# A minibinder on the surface of a bacterial HTH HARE-type domain

The surface our binder covers has two parts: one face of a helix, where a leucine sits among polar and charged side chains, and the loop that follows, which displays a proline and a phenylalanine side by side. It belongs to a bacterial HTH HARE-type domain-containing protein.

Here is the target: MEFLDAALTVLGEEGRPLHWTVVQDLALRRGYLDPFAQRDIRKHLLAALARGVRDERVLRHGKGVFALAGTPPTPEGPKGMA

And here is our starting minibinder, 66 residues long: SILVKEFPNMPPSEMIEVLRELKKRLSKEEMEDIKEKIIEEFRKQGKDEEAAREFFDYYLEIIFEN

The predicted pose of the binder on its target:
Amino acid sequence: MEFLDAALTVLGEEGRPLHWTVVQDLALRRGYLDPFAQRDIRKHLLAALARGVRDERVLRHGKGVFALAGTPPTPEGPKGMA
Amino acid sequence: SILVKEFPNMPPSEMIEVLRELKKRLSKEEMEDIKEKIIEEFRKQGKDEEAAREFFDYYLEIIFEN
Repeated sequence: MEFLDAALTVLGEEGRPLHWTVVQDLALRRGYLDPFAQRDIRKHLLAALARGVRDERVLRHGKGVFALAGTPPTPEGPKGMA
Repeated sequence: SILVKEFPNMPPSEMIEVLRELKKRLSKEEMEDIKEKIIEEFRKQGKDEEAAREFFDYYLEIIFEN
């Protein structure tokens, strides 16, 4: 599974904002990322989450915390666009 | 010891589960010793030793930093 796909899957399964370290750990534990085929997982996962934010597929909470776009509202969501 | 020899043949998600169970029983120093034995087993079986070292160094750091 590619890095953004893995992140989106974990965020969707949990249905709440997650710190990127939790996303990383769950993706590894659930087998969505293969650390023997995919090197430097931390860097690539963070880059993928950032791309997800740019593409409006992921919402950024500001302190390494991310949520799937369409997750139930939190105070940090669409407010930031204004 | 038998688990050490099986590590190169199990999925990474299963490796993680075993490591987390071992962490419940072992000190950080004991886990580092077992890590080195597992990595050597990857080498002995002709598996990717460098990928194993990178993964186990990384994952042990995660579970002991929390």

Every structure we discuss is predicted, and every change in binding is computed rather than measured.

At the outset, binder residues P12, M15, F42, A51, A52 and F55 gather around the target's F36, while binder D48 and E54 form salt bridges with target R39. Along the target helix, the binder's I16 rests on L28 and R29, its R20 pairs with D25, and its Y58 and Y59 hydrogen-bond to Q24 and D25, respectively. Each new design is built on, and compared with, the best so far, which we call the template.

## A52R + Y59H

We begin with A52R + Y59H, and predicted affinity is much lower. In the binder's fourth helix, A52 lies against target F36 and Y59 bonds to target D25. The new design cannot be placed reliably, so we can only infer that arginine crowds the ring, or that the shorter histidine misses the aspartate.

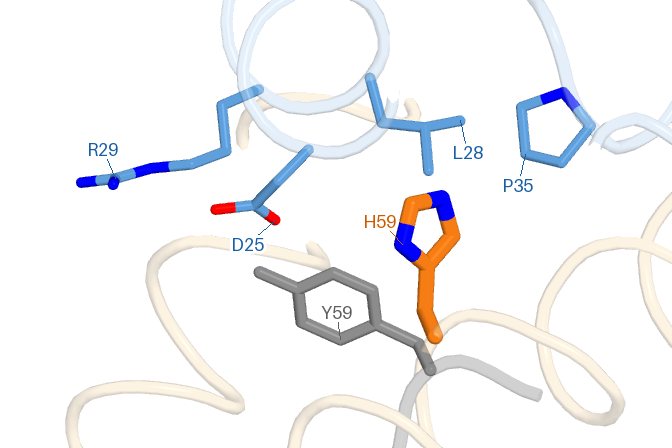
Y59H laid onto the template's pose, with the old side chain gray, the new one orange, and target D25, L28, R29 and P35 blue. In every panel, a dashed line is a polar contact in that particular model; the text counts only contacts that most of the models share.

## I16D + D48T

With I16D + D48T, predicted affinity is far lower. Aspartate puts a charge where the binder's second helix meets the hydrophobic target L28, and threonine removes a loop charge that pairs with target R39. Either could be costly, and no dependable pose emerges to guide us.

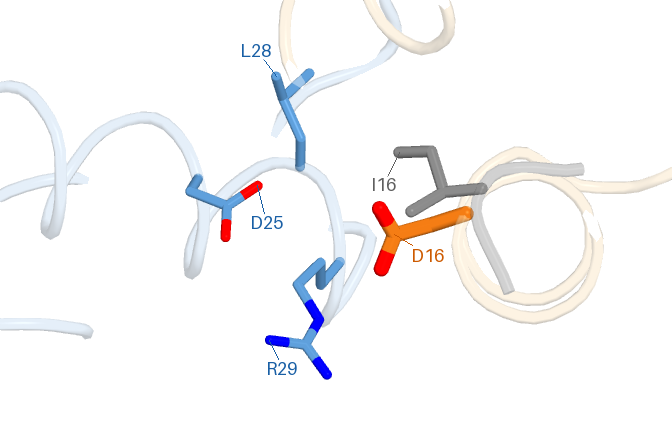
I16D overlaid on the template's pose, with target D25, L28 and R29.

## P12Q + I62V

P12Q + I62V gives lower predicted affinity. Glutamine gains hydrogen bonds to the target backbone at L28 and L33, but gives up proline's packing against F36. Valine grazes target T21, where isoleucine grazed Q24. Binder I16 also loses target L28, so perhaps the new bonds fail to repay the lost hydrophobic contact.

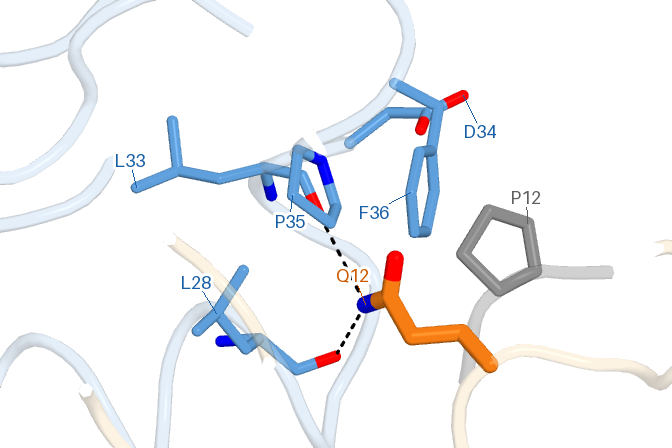
P12Q beside target L28 and L33 through F36.

## A51R + N66Q

Next comes A51R + N66Q, and predicted affinity is higher. Alanine simply touches target F36; arginine lies along both F36 and R39 and hydrogen-bonds to the backbone of P35 and F36. That plausibly outweighs having two positive charges close together. But binder Q66 now brushes target D25, and binder E17 pairs with target R29, so the credit stays shared. This becomes the template.

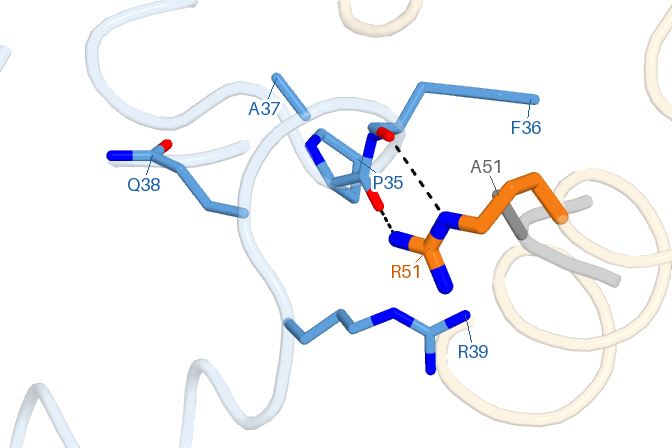
A51R with the target loop from P35 to R39.

## R51H + A52L

Predicted affinity for R51H + A52L is much lower, and the binder's placement is uncertain. Histidine probably cannot reproduce arginine's bonds to the target backbone, while leucine may overfill the space alanine occupies beside target F36.

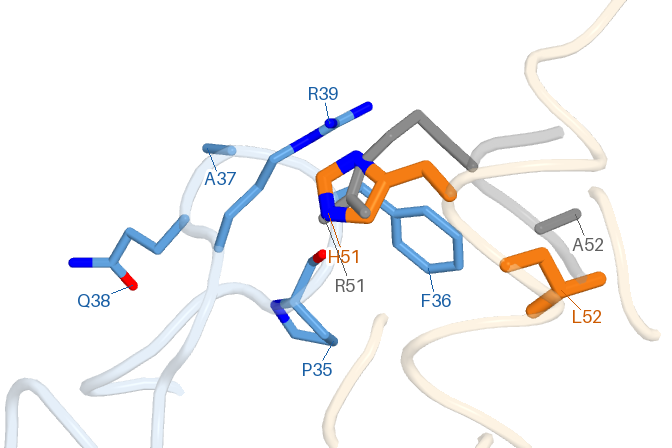
R51H + A52L alongside target P35 through R39.

## K23A + E65S

K23A + E65S brings higher predicted affinity. Binder position 23, in the second helix, has no lasting target contact before or after, and serine at 65 merely drops a glancing touch with target R42. The contacts do not explain this gain. We carry both substitutions forward.

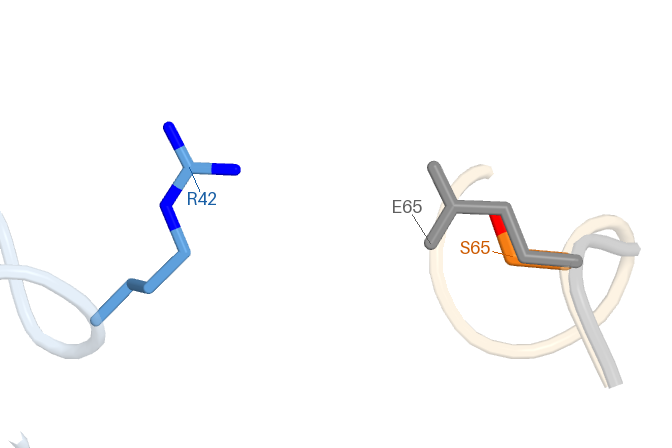
E65S and target R42.

## L60I + I62Y

When we make L60I + I62Y, predicted affinity is higher. Both sit in the binder's fourth helix, where position 60 stays out of contact. I62 only skims target Q24, D25 and L28, whereas tyrosine presses against D25 and hydrogen-bonds to it. A hydroxyl suits a carboxylate, making this the likelier contributor, though it is not tested alone.

Notice that the gain comes despite three lost salt bridges, from binder E17, R20 and E54 to target R29, D25 and R39. The pair joins the template.

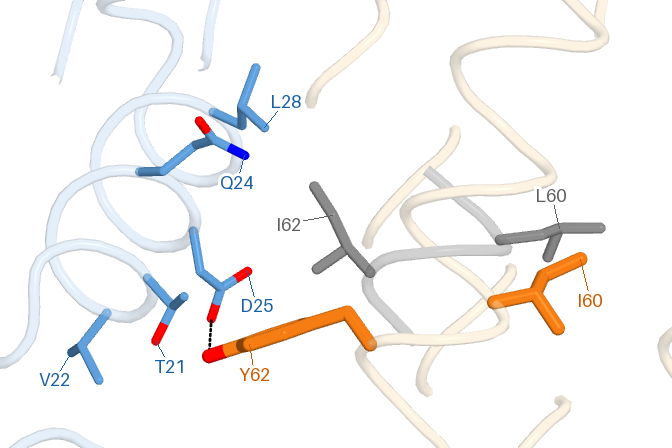
L60I + I62Y with target T21, V22, Q24, D25 and L28.

## Y62I + Q66D

Y62I + Q66D sends predicted affinity far lower, leaving no trustworthy pose. Isoleucine cannot make tyrosine's hydrogen bond to target D25. Yet earlier templates manage with isoleucine here, so the added negative charge at the binder's end may matter too, although Q66 has no stable contact in the template.

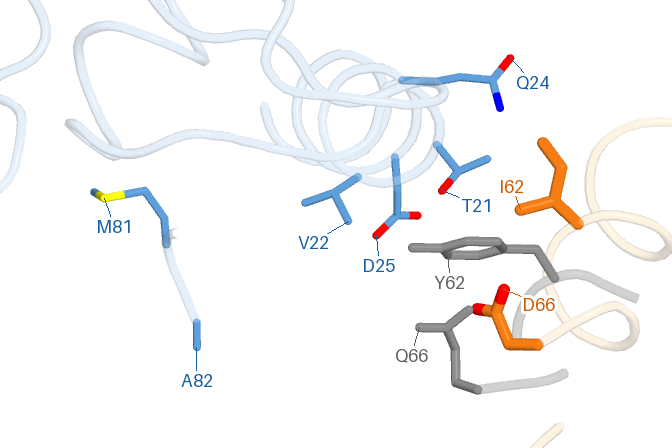
Y62I + Q66D with target T21, V22, Q24, D25, M81 and A82.

## P12E + Y58S

For P12E + Y58S, predicted affinity is sharply lower. In the template, proline nestles against target D34, P35 and F36, and tyrosine engages Q24 and L28. Lacking a reliable new structure, we can suppose that glutamate is repelled by D34, or that serine is too small to replace the ring.

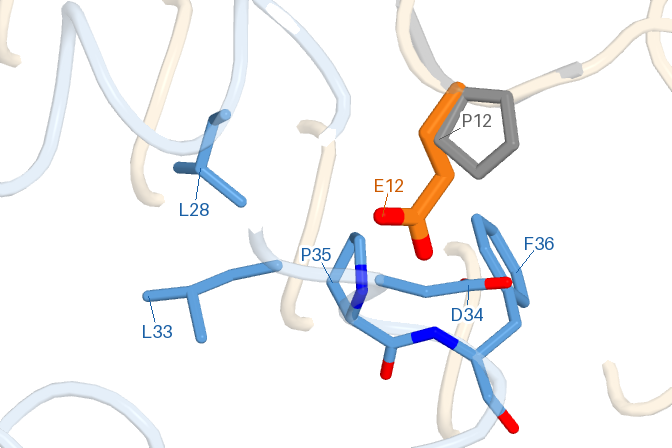
P12E superimposed on the template's pose, near target L28 and L33 through F36.

## R20E + Y62E

Now take R20E + Y62E: predicted affinity is much lower. Binder R20 lies against target R29, so reversing its charge might seem attractive. However, both glutamates could end up near the negative target D25, and one replaces a tyrosine bonded to it. Repulsion is a reasonable guess, but the pose is unresolved.

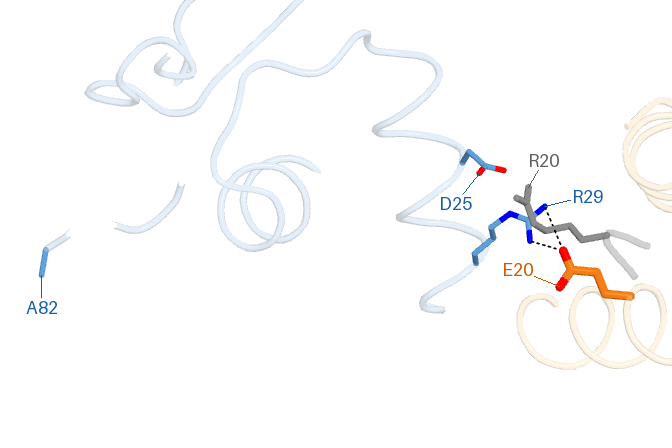
R20E with target D25, R29 and A82.

## I16A + Q66Y

The design carrying I16A + Q66Y has far lower predicted affinity and no convincing placement. Alanine removes most of the side chain that covers target L28 and R29. Since binder Q66 holds no steady contact, lost packing is the simpler explanation, though we cannot clear the new tyrosine.

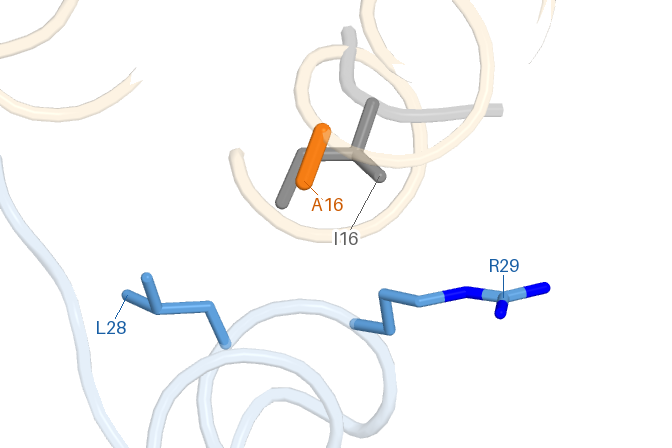
I16A opposite target L28 and R29.

## R51L + Y58H

R51L + Y58H leaves predicted affinity much lower. Leucine still lies against target F36 and R39, but its hydrocarbon side chain cannot bond to the loop backbone. Histidine bonds to target R42 and abandons tyrosine's partners, Q24 and L28. The hold on both loop and helix appears to suffer.

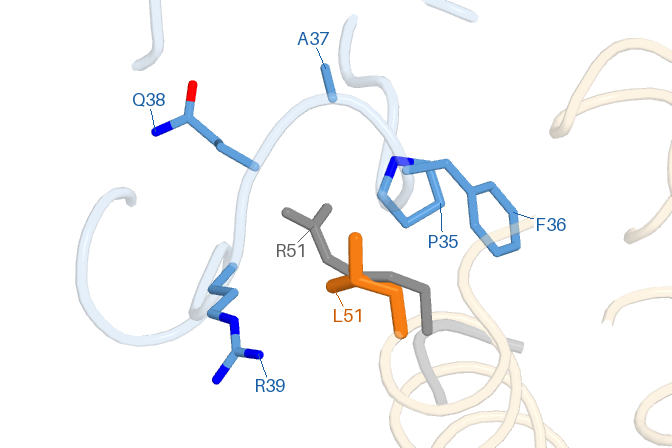
R51L next to target P35 through R39.

## Y58A + Q66I

With Y58A + Q66I, predicted affinity is lower. Alanine loses the hydrogen bond to target Q24 and the packing on L28, while binder position 66 remains unengaged. Binder E17 and R20 regain their salt bridges to target R29 and D25, which may cushion the loss.

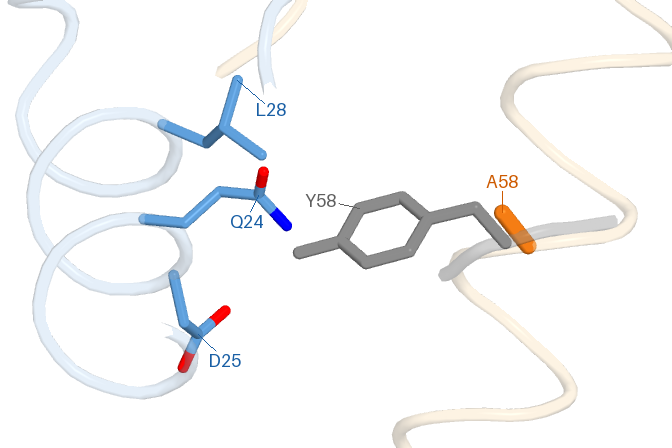
Y58A with target Q24, D25 and L28.

## R51Q + Y58D

Predicted affinity is far lower with R51Q + Y58D. Glutamine keeps the backbone bond to target P35, but loses the one to F36 and the packing on R39. Aspartate trades target Q24 and L28 for a salt bridge with R42. That new charge pair apparently cannot make up the difference.

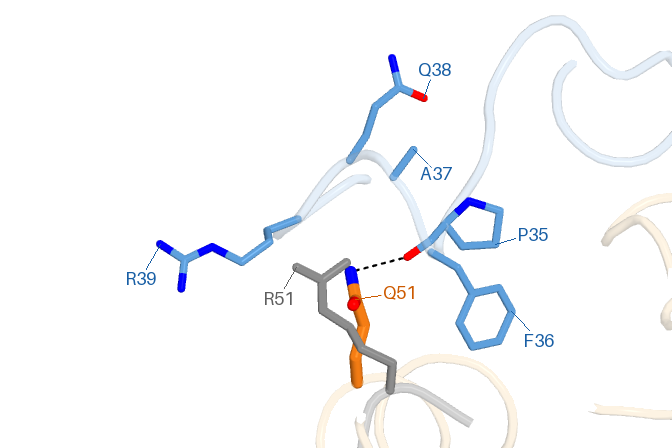
R51Q against the target loop, P35 to R39.

## Y58W + Y62V

We turn to Y58W + Y62V and find much lower predicted affinity. Tryptophan covers target Q24 and L28 without tyrosine's hydrogen bond, and valine loses hold of target D25. Binder E17 and R20 recover their salt bridges, yet these and the larger ring seem a poor exchange for two tyrosines.

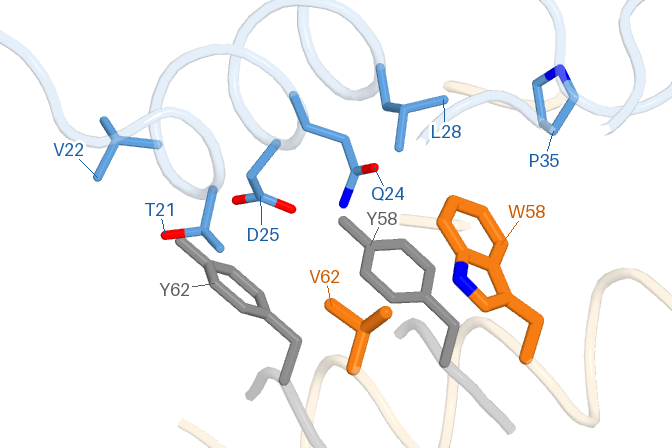
Y58W + Y62V with target T21, V22, Q24, D25, L28 and P35.

## I16F + Y58L

I16F + Y58L makes predicted affinity far lower, and the complex cannot be modelled with confidence. Both original residues touch target L28, and both replacements are hydrophobic, so greasiness alone seems insufficient. Phenylalanine may fit badly, and leucine has no hydroxyl to offer target Q24.

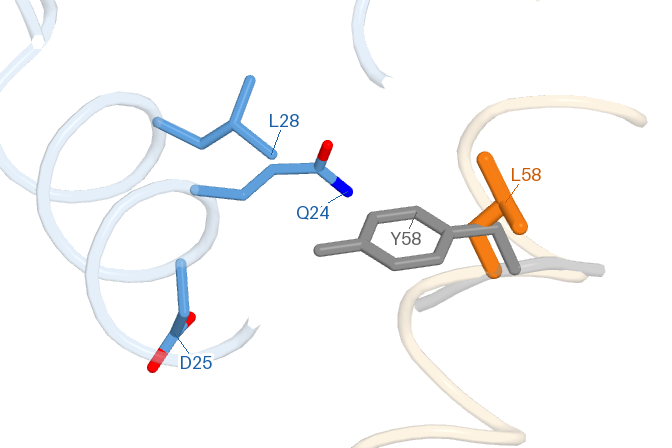
Y58L placed onto the template's pose, with target Q24, D25 and L28.

## R51Q + Y58W

For R51Q + Y58W, predicted affinity comes out lower. Glutamine retains packing on target F36 and R39 but bonds only to the backbone of P35. Tryptophan leans on target T21 and Q24, without the Q24 bond or L28 contact. The drop is milder than with R51Q + Y58D, suggesting that binder position 58 accepts an aromatic ring more readily than a short acid.

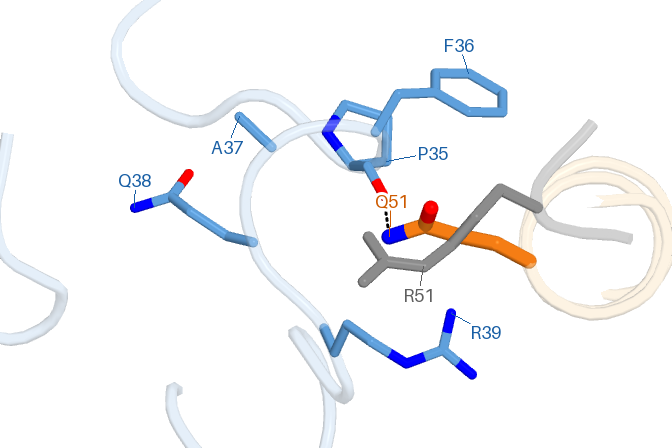
R51Q with target P35, F36, A37, Q38 and R39.

## K23A + A51R + L60I + I62Y + E65S + N66Q

Our best design combines these six substitutions, and its predicted affinity is much higher than the starting binder's, with a confidently modelled interface.

Here is its sequence: SILVKEFPNMPPSEMIEVLRELAKRLSKEEMEDIKEKIIEEFRKQGKDEERAREFFDYYIEYIFSQ

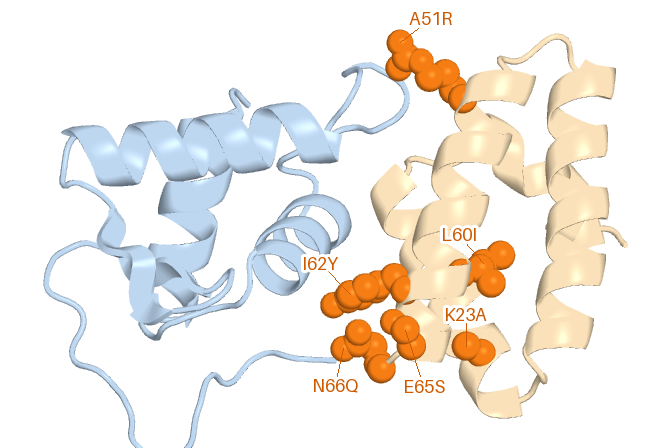
The whole final complex, with the target pale blue, the binder pale orange, and side chains that differ from the start as orange spheres.

So what does this target want? Because substitutions come in pairs, our reading of single positions is an inference. Around the target's P35 and F36, the predictions favor a snug hydrophobic pocket made from binder P12, M15, F42, A52 and F55. Beside it, they favor a long hydrogen-bond donor, arginine at 51, reaching the loop backbone.

On the target helix, they favor a branched hydrophobe, binder I16, over L28 and R29, and tyrosines that combine packing with hydrogen bonding: binder Y58 for Q24 and L28, and Y59 and Y62 for D25.

The predictions argue against bulk at binder position 52, acids at 12, 16, 20, 58 or 62, and replacing those tyrosines. Extra salt bridges turn up in both better and worse designs, so they are a poor guide here. What the predictions favor is close packing, held by hydrogen bonds to both the loop and the helix.